A protein surface that mixes an exposed strand, nonpolar side chains and acidic groups poses a chemical problem: a binder must cover the greasy parts without leaving buried polar groups unpartnered. The target here, a DUF2969 family protein from Enterococcus, presents such a surface to a 125-residue nanobody. Every structure and binding outcome below comes from computation, not experiment.

Target sequence: MAKKNKDIQVQIQDAQKQVNGKTIEVIQLVIGKKIIGELIPDGKNFQIFVDGNSLGAAKSLDDGIEAVIRNWNLHD

Starting nanobody: EVQLLESGGGEVQPGGSLRLSCAASGFTLSSSMMSWYRQAPGKQREWVSTIFGDSYTDYAESVKGRFTISRDNAKNTLYLQMSSLRAEDTAVYYCAKPASLTISGGHWHRSEEYWGQGTLVTVKP

Structure prediction before any mutation:
């Protein structure tokens, strides 16, 4: 079966992180065993992290997901 | 291991109110993005509302101002408060936890979800 016809599954993983003594909720996007990006809610926005580096903020969850997947596509 | 159990459905008159509950087990509900969906007979499943984190909530246009999503972290339970109910709100309601999305042809979409058996809401004519 041709590789380009195969869908790639991204797991949505819940996580918590401690930042300055505060527990925050994080959404992790995972392919295989690699976290390809993280989204952290911040008011009505989401902060975007890849490999510990900020990619800025997204105005919505879907925009945050798009940014993570675009980054993965460009740097795979 | 992830389980979702909806309850609180029933028959109600137009203009009435119901509160649906979704008991979660196998994960910490407050750490997860949670949604309500509904499906009327013969129709496709329709997104209703989503909650995540401390302040993110969103609603389908058809229910804004009438439905409120909330949760009780101590009970690991999600709620949908429905008011000003109309005949078109008649459906089986499901709570859902996203599990995956799929990248296909350079695009992505949500693909796999955990959801329960549903609870029927009937708004009398």
């Amino acid at each position: 079966m041709a590789k380009k016809n195969k869908d790639i599954q991204v797991q949505i993983q819940d996580a918590q992180k401690q930042v300055n003594g505060k527990t925050i909720e994080v959404i992790q996007l995972v392919i295989g065993k690699k976290i390809i990006g993280e989204l952290i809610p911040d008011g009505k926005n989401f902060q975007i992290f890849v490999d510990g580096n900020s990619l800025g903020a997204a105005k919505s969850l879907d925009d945050g997901i798009e940014a993570v997947i675009r980054n993965w596509n460009l740097h795979d | 291991e992830v389980q979702l159990l909806e309850s609180g459905g029933g028959e109600v008159q137009p203009g009435g109110s119901l509160r649906l509950s979704c008991a979660a087990s196998g994960f910490t509900l407050s750490s997860s993005m949670m949604s309500w969906y509904r499906q009327a007979p013969g129709k496709q499943r329709e997104w209703v509302s989503t909650i995540f984190g401390d302040s993110y909530t969103d609603y389908a246009e058809s229910v804004k101002g009438r439905f409120t999503i909330s949760r009780d972290n101590a009970k690991n339970t999600l709620y949908l408060q429905m008011s000003s109910l109309r005949a078109e709100d008649t459906a089986v309601y499901y709570c859902a936890k996203p599990a995956s999305l799929t990248i296909s042809g350079g695009h992505w979409h949500r693909s796999e979800e955990y959801w329960g058996q549903g609870t029927l809401v009937t708004v009398k004519p």

Numbering is sequential along each chain and follows no antibody scheme. Target residues are labelled as such; all others belong to the binder. In the starting model, CDR3 pairs its backbone with target I8, V10 and I12 and reaches the neighboring helix, while CDR1 and CDR2 cover the region around target D14, I27 and F46. This design is the first running best.

## Variant 1: S31L and L101Q

S31 in CDR1 hydrogen-bonds to target Q16. L101 in CDR3 pairs its backbone with target V10 and packs against target V10 and I65. Benchmarked against the running best, the S31L and L101Q variant ranks far lower for predicted binding.

No reliable docking arrangement emerges. Placing a polar amide among nonpolar side chains is a plausible cost, but the loss of the serine hydroxyl could also contribute.

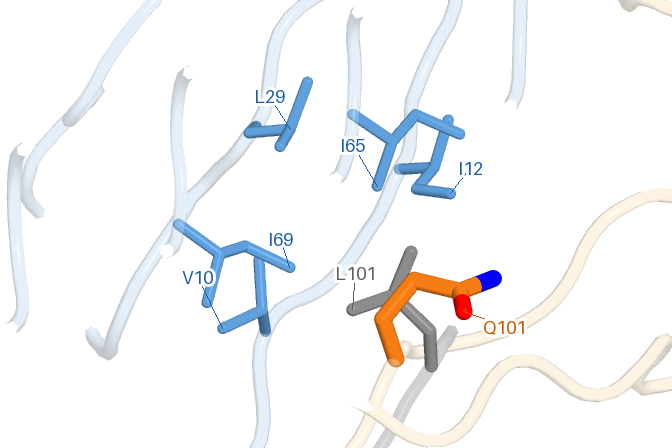
L101Q beside target V10, I12, L29, I65 and I69, with the old side chain gray, the new one orange and target residues blue. Dashes in these pictures mark polar contacts in a single prediction; the discussion ignores those that don't recur across predictions.

## Variant 2: S100G

The change is S100G, removing a CDR3 side chain that hydrogen-bonds to target Q9. The predicted hold on the target is tighter, and this becomes the running best.

G100 only grazes target V10 and I12, while Y56 gains contact with target K44. Glycine's flexibility may let the paired strand settle more comfortably, outweighing the lost hydrogen bond.

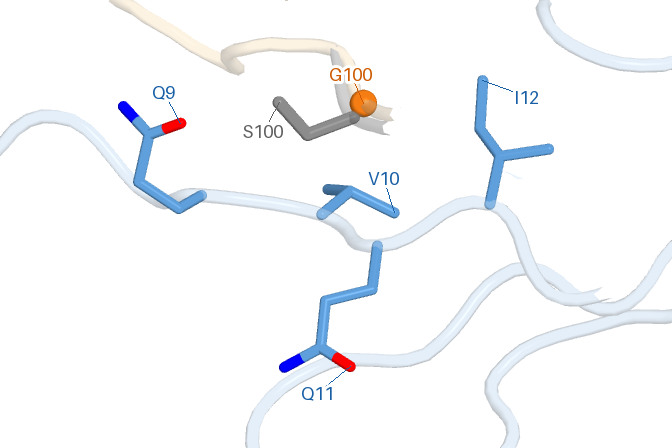
S100G alongside target Q9, V10, Q11 and I12.

## Variant 3: L101I

L101 rests against target V10 and I65. The binder bearing L101I is predicted to stick worse than the running best, so leucine stays.

I101 keeps the backbone bond and packing with target V10 but trades target I65 for I69. W108 gains packing with target E66, and F52 loses target F46. Branching nearer the backbone may shift how the loop sits, unfavorably in this background.

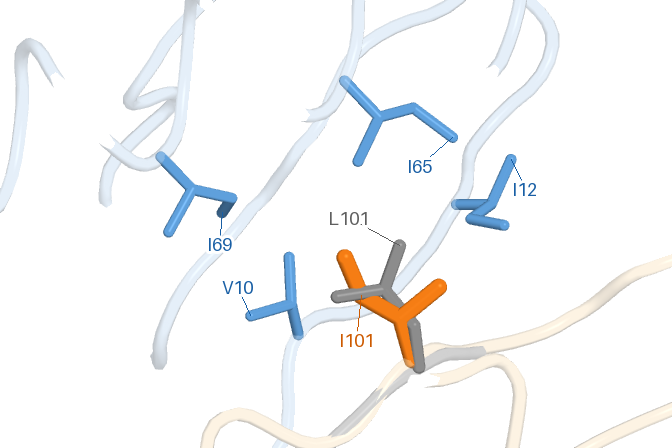
L101I among target V10, I12, I65 and I69.

## Variant 4: P98L

P98 in CDR3 makes only glancing contact with target I12. With P98L in place, the target is predicted to be engaged about as well as by the running best, which is unchanged.

L98 packs against target I12 and F52 reaches target D14, but Y56 exchanges target K44 and F46 for P41. These gains and losses may cancel.

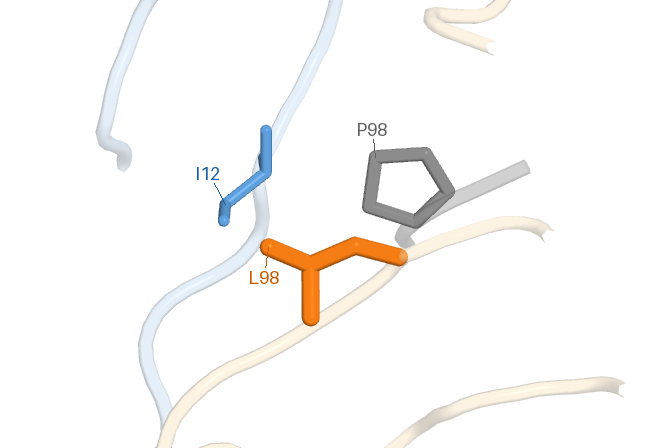
P98L next to target I12.

## Variant 5: F52Y and A99L

F52 in CDR2 lies across target E25, V26, I27, P41 and F46, and A99 in CDR3 pairs its backbone with target I12. The computed verdict on F52Y with A99L is greatly reduced binding.

The binder has no dependable placement. A tyrosine hydroxyl could be costly to bury, or leucine could crowd the loop; this pair cannot distinguish the two.

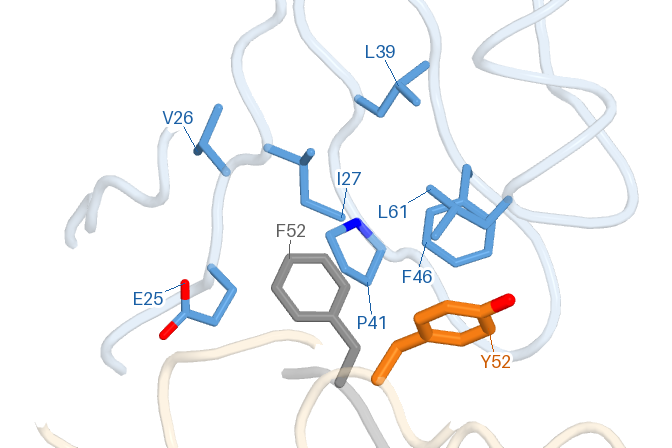
F52Y amid target E25, V26, I27, P41 and F46.

## Variant 6: P98L and L101I

P98 grazes target I12, and L101 contacts target V10 and I65. Scoring of P98L with L101I places predicted binding above the running best, and both are carried forward.

Both new side chains pack against target I12, and I101 also meets target V10 and I69. M33 and D54 gain backbone hydrogen bonds to target D14 and E25, respectively. Alone, P98L is neutral and L101I harmful, so the benefit belongs to the combination. Releasing proline's constraint may allow a loop shape that suits isoleucine.

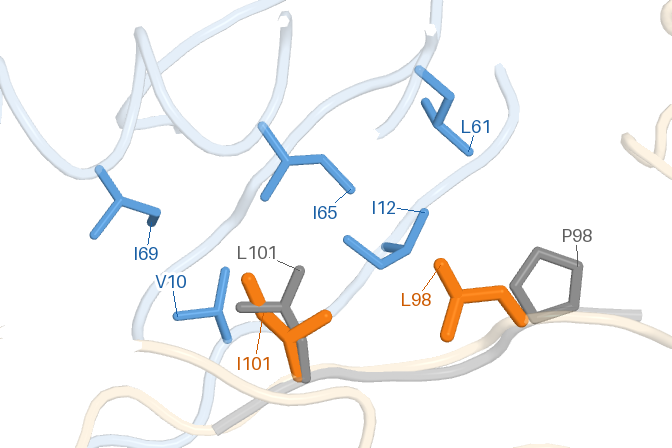
P98L and L101I with target V10, I12, L61, I65 and I69.

## Variant 7: K97Q

K97, at the base of CDR3, forms a salt bridge with target D14. Against the running best, the K97Q variant ranks far lower for predicted binding.

Q97 finds no lasting partner, and M33 loses its backbone bond to target D14. The shorter, neutral amide apparently cannot replace a charge pair that may also help position CDR1.

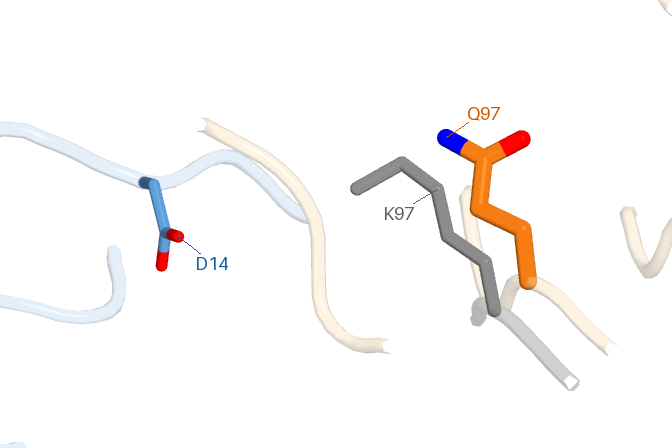
K97Q near target D14.

## Variant 8: F52H

The change is F52H, at a ring that covers target D14, E25, V26, I27 and P41. The modelled hold on the target is looser.

H52 retains only target E25, and D54 loses its backbone bond to that residue. A smaller, more polar ring probably covers the nonpolar surface of target I27 and P41 less well.

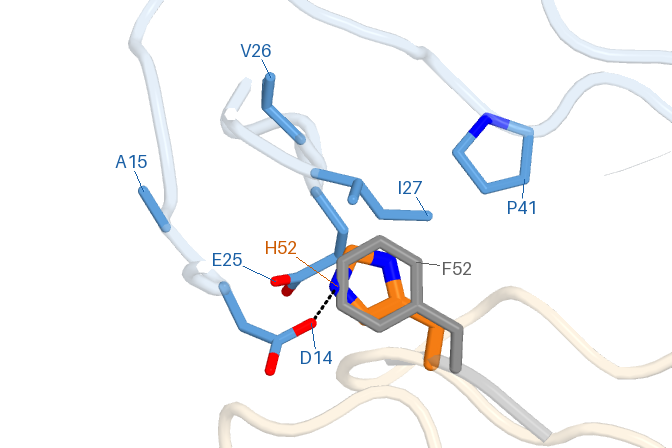
F52H with target D14, E25, V26, I27 and P41.

## Variant 9: D54S and R110S

D54 in CDR2 makes a backbone hydrogen bond to target E25 despite their like charges, and R110 in CDR3 forms a salt bridge with target D62. The binder bearing D54S and R110S is expected to stick far worse than the running best.

S54 preserves the backbone bond, but S110 has no stable contact, and M33 and I101 lose some of theirs. Relieving repulsion should help in principle, so the missing salt bridge is the likelier cause, though it is not isolated.

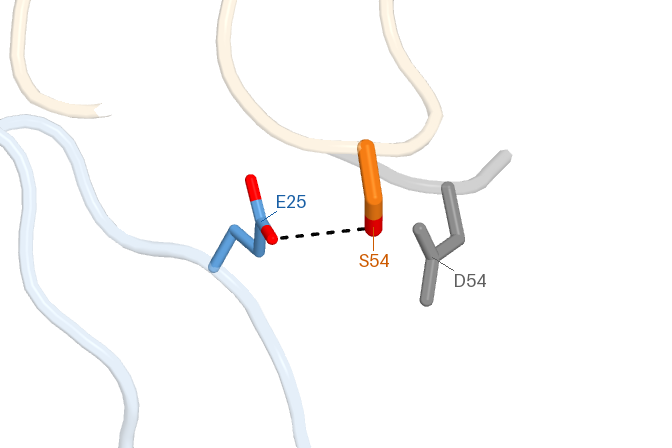
D54S beside target E25.

## Variant 10: M33W and I101F

M33 in CDR1 touches target I27 and L61 and has a backbone bond to target D14; I101 meets target V10, I12 and I69. With M33W and I101F in place, predicted engagement is far worse than for the running best.

W33 keeps only target L61. F101 reaches target L29 and I65 but leaves I69, and the K97 salt bridge disappears. Either large ring could be wedging the surfaces apart.

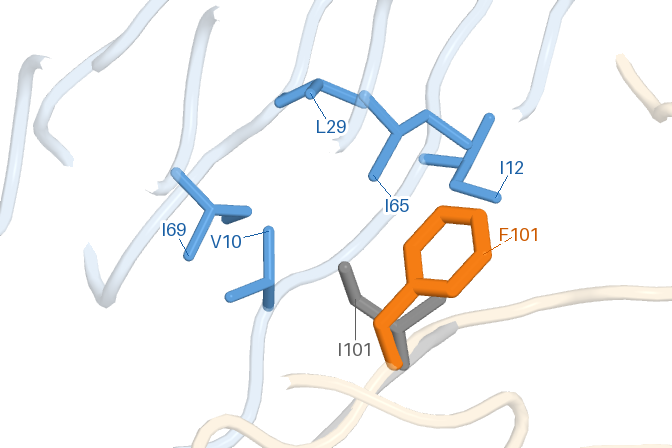
I101F among target V10, I12, L29, I65 and I69.

## Variant 11: Y56E and L98Y

Y56 in CDR2 leans on target P41 and F46, and L98 on target I12. The verdict on Y56E with L98Y is sharply reduced predicted binding.

The modelled complex is too uncertain for contacts to be read. Glutamate puts a charge where an aromatic ring meets nonpolar surface, and tyrosine adds bulk to CDR3; either might be responsible.

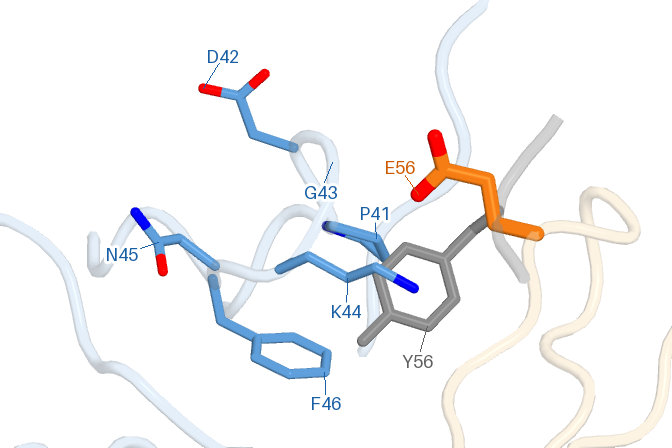
Y56E by the target segment from P41 to F46.

## Variant 12: M33H and L98W

M33 contacts target D14, I27 and L61, while L98 contacts target I12. Scoring of M33H with L98W puts predicted binding roughly level with the running best, and neither is kept.

H33 merely brushes target L61, whereas W98 spans target I12, L61 and I65. D54 gains a hydrogen bond to target Q16, and the K97 salt bridge is lost. Tryptophan's broader packing may offset the losses.

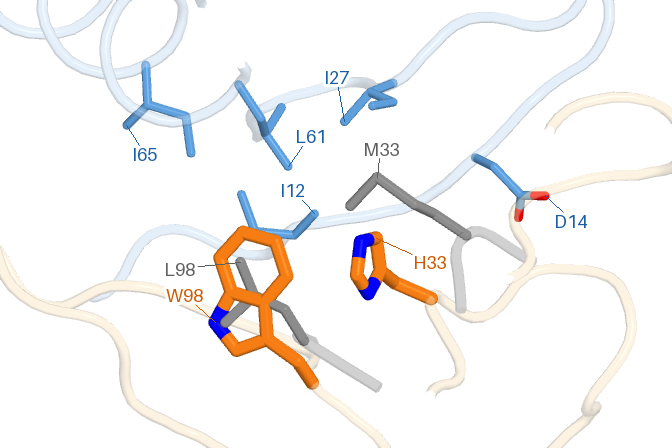
M33H and L98W with target I12, D14, I27, L61 and I65.

## Variant 13: H109R and E113V

Neither H109 nor E113, both in CDR3, touches the target consistently. Benchmarked against the running best, the H109R and E113V variant ranks higher for predicted binding and takes its place.

The new residues also lack steady contacts. S32 gains a hydrogen bond to target D14 and K64 no longer sits near target K44, while D54 and G106 lose backbone bonds. These contacts do not clearly explain the gain. A more positive binder may suit this acidic site.

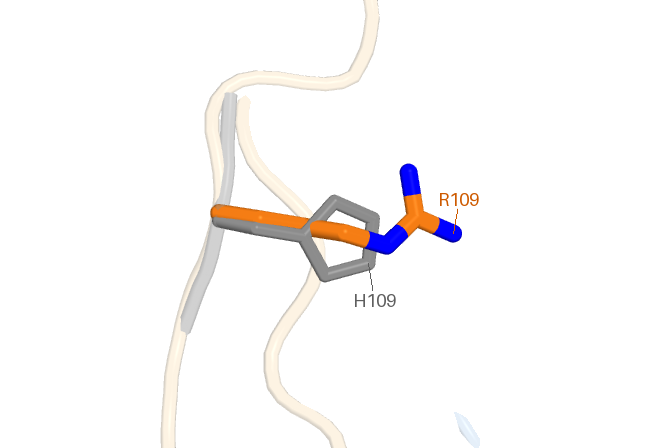
H109R, with no target residue near enough to be drawn.

## Variant 14: I101F and R110F

The changes are I101F, at the contact with target V10, I12 and I69, and R110F, at the salt bridge with target D62. The predicted hold is far looser.

F101 adds target L29 and I65, and F110 settles against target I12, but the salt bridges to target D62 and D14 both vanish. Extra nonpolar contact seems a poor exchange for them, although neither substitution is tested alone.

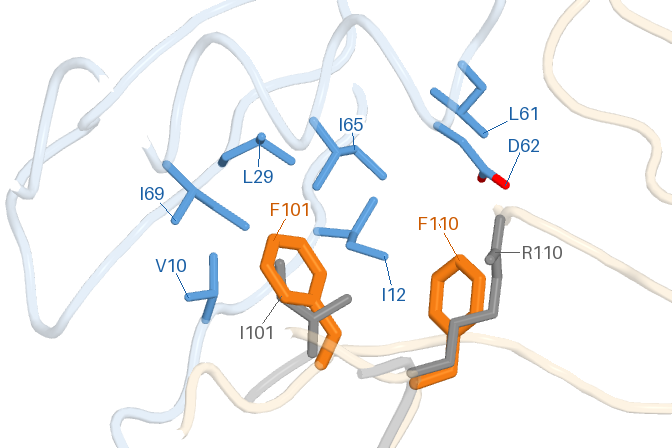
I101F and R110F with target V10, I12, L29, D62, I65 and I69.

## Variant 15: S31I

S31 now only skims target D14 and Q16. The binder bearing S31I is predicted to stick about as well as the running best, so serine remains.

I31 packs against target Q16, with no other contact changes. A hydrocarbon laid against this polar residue probably offers little net benefit.

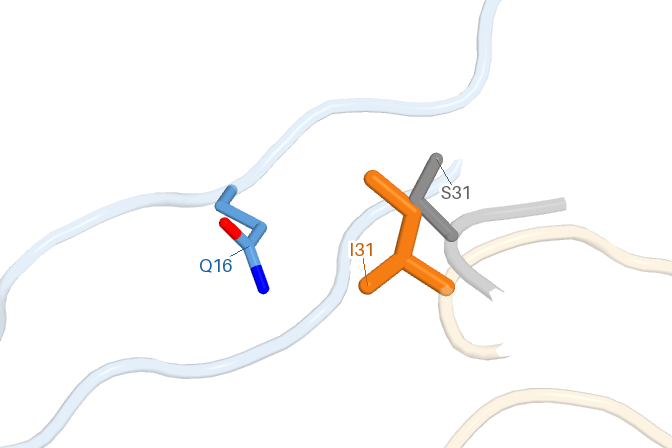
S31I next to target Q16.

## Variant 16: M33L and A99L

M33 sits against target I27 and L61 with a backbone bond to target D14, and A99 pairs with the backbone of target I12. With M33L and A99L in place, the target is predicted to be engaged better than by the running best. Both are carried forward.

The leucines preserve those contacts. S31 gains packing with target Q16 and Y56 a hydrogen bond to the backbone of target L61, while S32 loses its bond to target D14. A subtle reseating may explain the gain, which cannot be assigned to either substitution. Tolerance of A99L here casts suspicion on F52Y in variant 5, although the backgrounds differ.

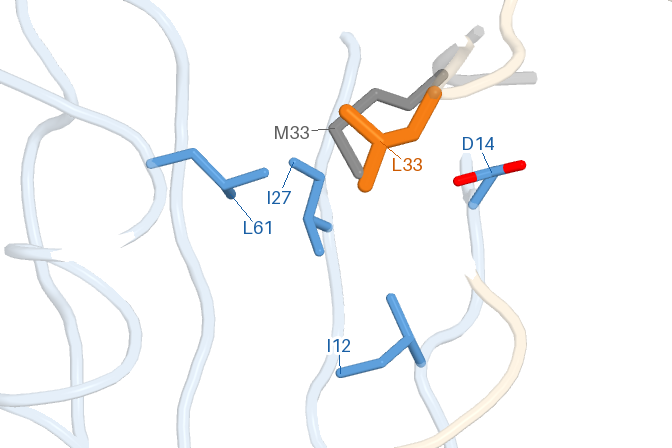
M33L among target I12, D14, I27 and L61.

## Variant 17: L98Q

L98 packs against target I12. The computed verdict on L98Q is greatly reduced binding.

Q98 still contacts target I12, and L33 joins it there, but I101 loses that contact. Glutamine is close to leucine in size, so the likely cost is stripping water from an amide against a nonpolar surface.

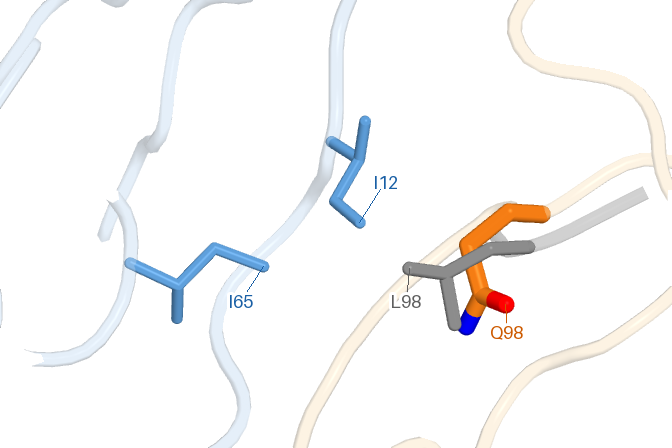
L98Q near target I12 and I65.

## The final design and what the site favors

Variant 16 is the overall best. It carries M33L, P98L, A99L, S100G, L101I, H109R and E113V, has a confidently modelled interface, and is predicted to bind far better than the start.

Final sequence: EVQLLESGGGEVQPGGSLRLSCAASGFTLSSSLMSWYRQAPGKQREWVSTIFGDSYTDYAESVKGRFTISRDNAKNTLYLQMSSLRAEDTAVYYCAKLLGITISGGHWRRSEVYWGQGTLVTVKP

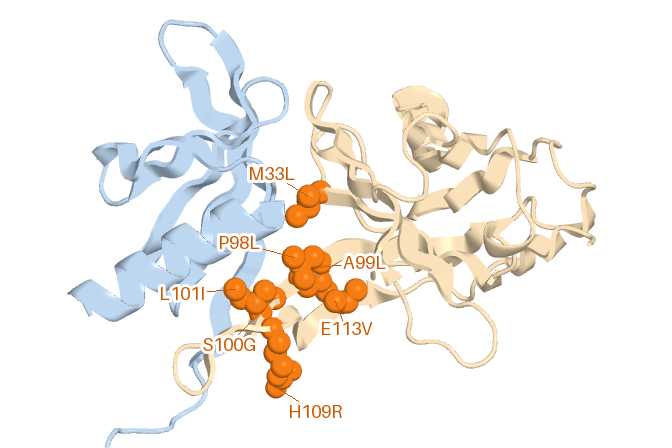
The final complex, with the target pale blue, the binder pale orange and side chains that differ from the start as orange spheres.

The predictions favor a CDR3 that pairs its backbone with target I12, V10 and I8 through positions 99, 101 and 103, with glycine preferred to serine at 100. Nonpolar side chains should cover the surface between that strand and the helix, where L98 and I101 work as a pair. I103 and W108 also pack against the helix, though no variant tests them.

Around this core, the models favor K97 facing target D14, most likely R110 facing target D62, and perhaps a more positive CDR3 overall. Phenylalanine suits position 52, while leucine at 33 and tyrosine at 56 fit the surface near target I27, L61 and F46, on evidence from paired substitutions only.

The predictions argue against polar replacements at 52 and 98, and probably at 56 and 101, and against removing the charged partners of the target's aspartates. Bulky rings also call for caution: both variants with phenylalanine at 101 reach new target residues, yet lose the K97 salt bridge and rank far lower.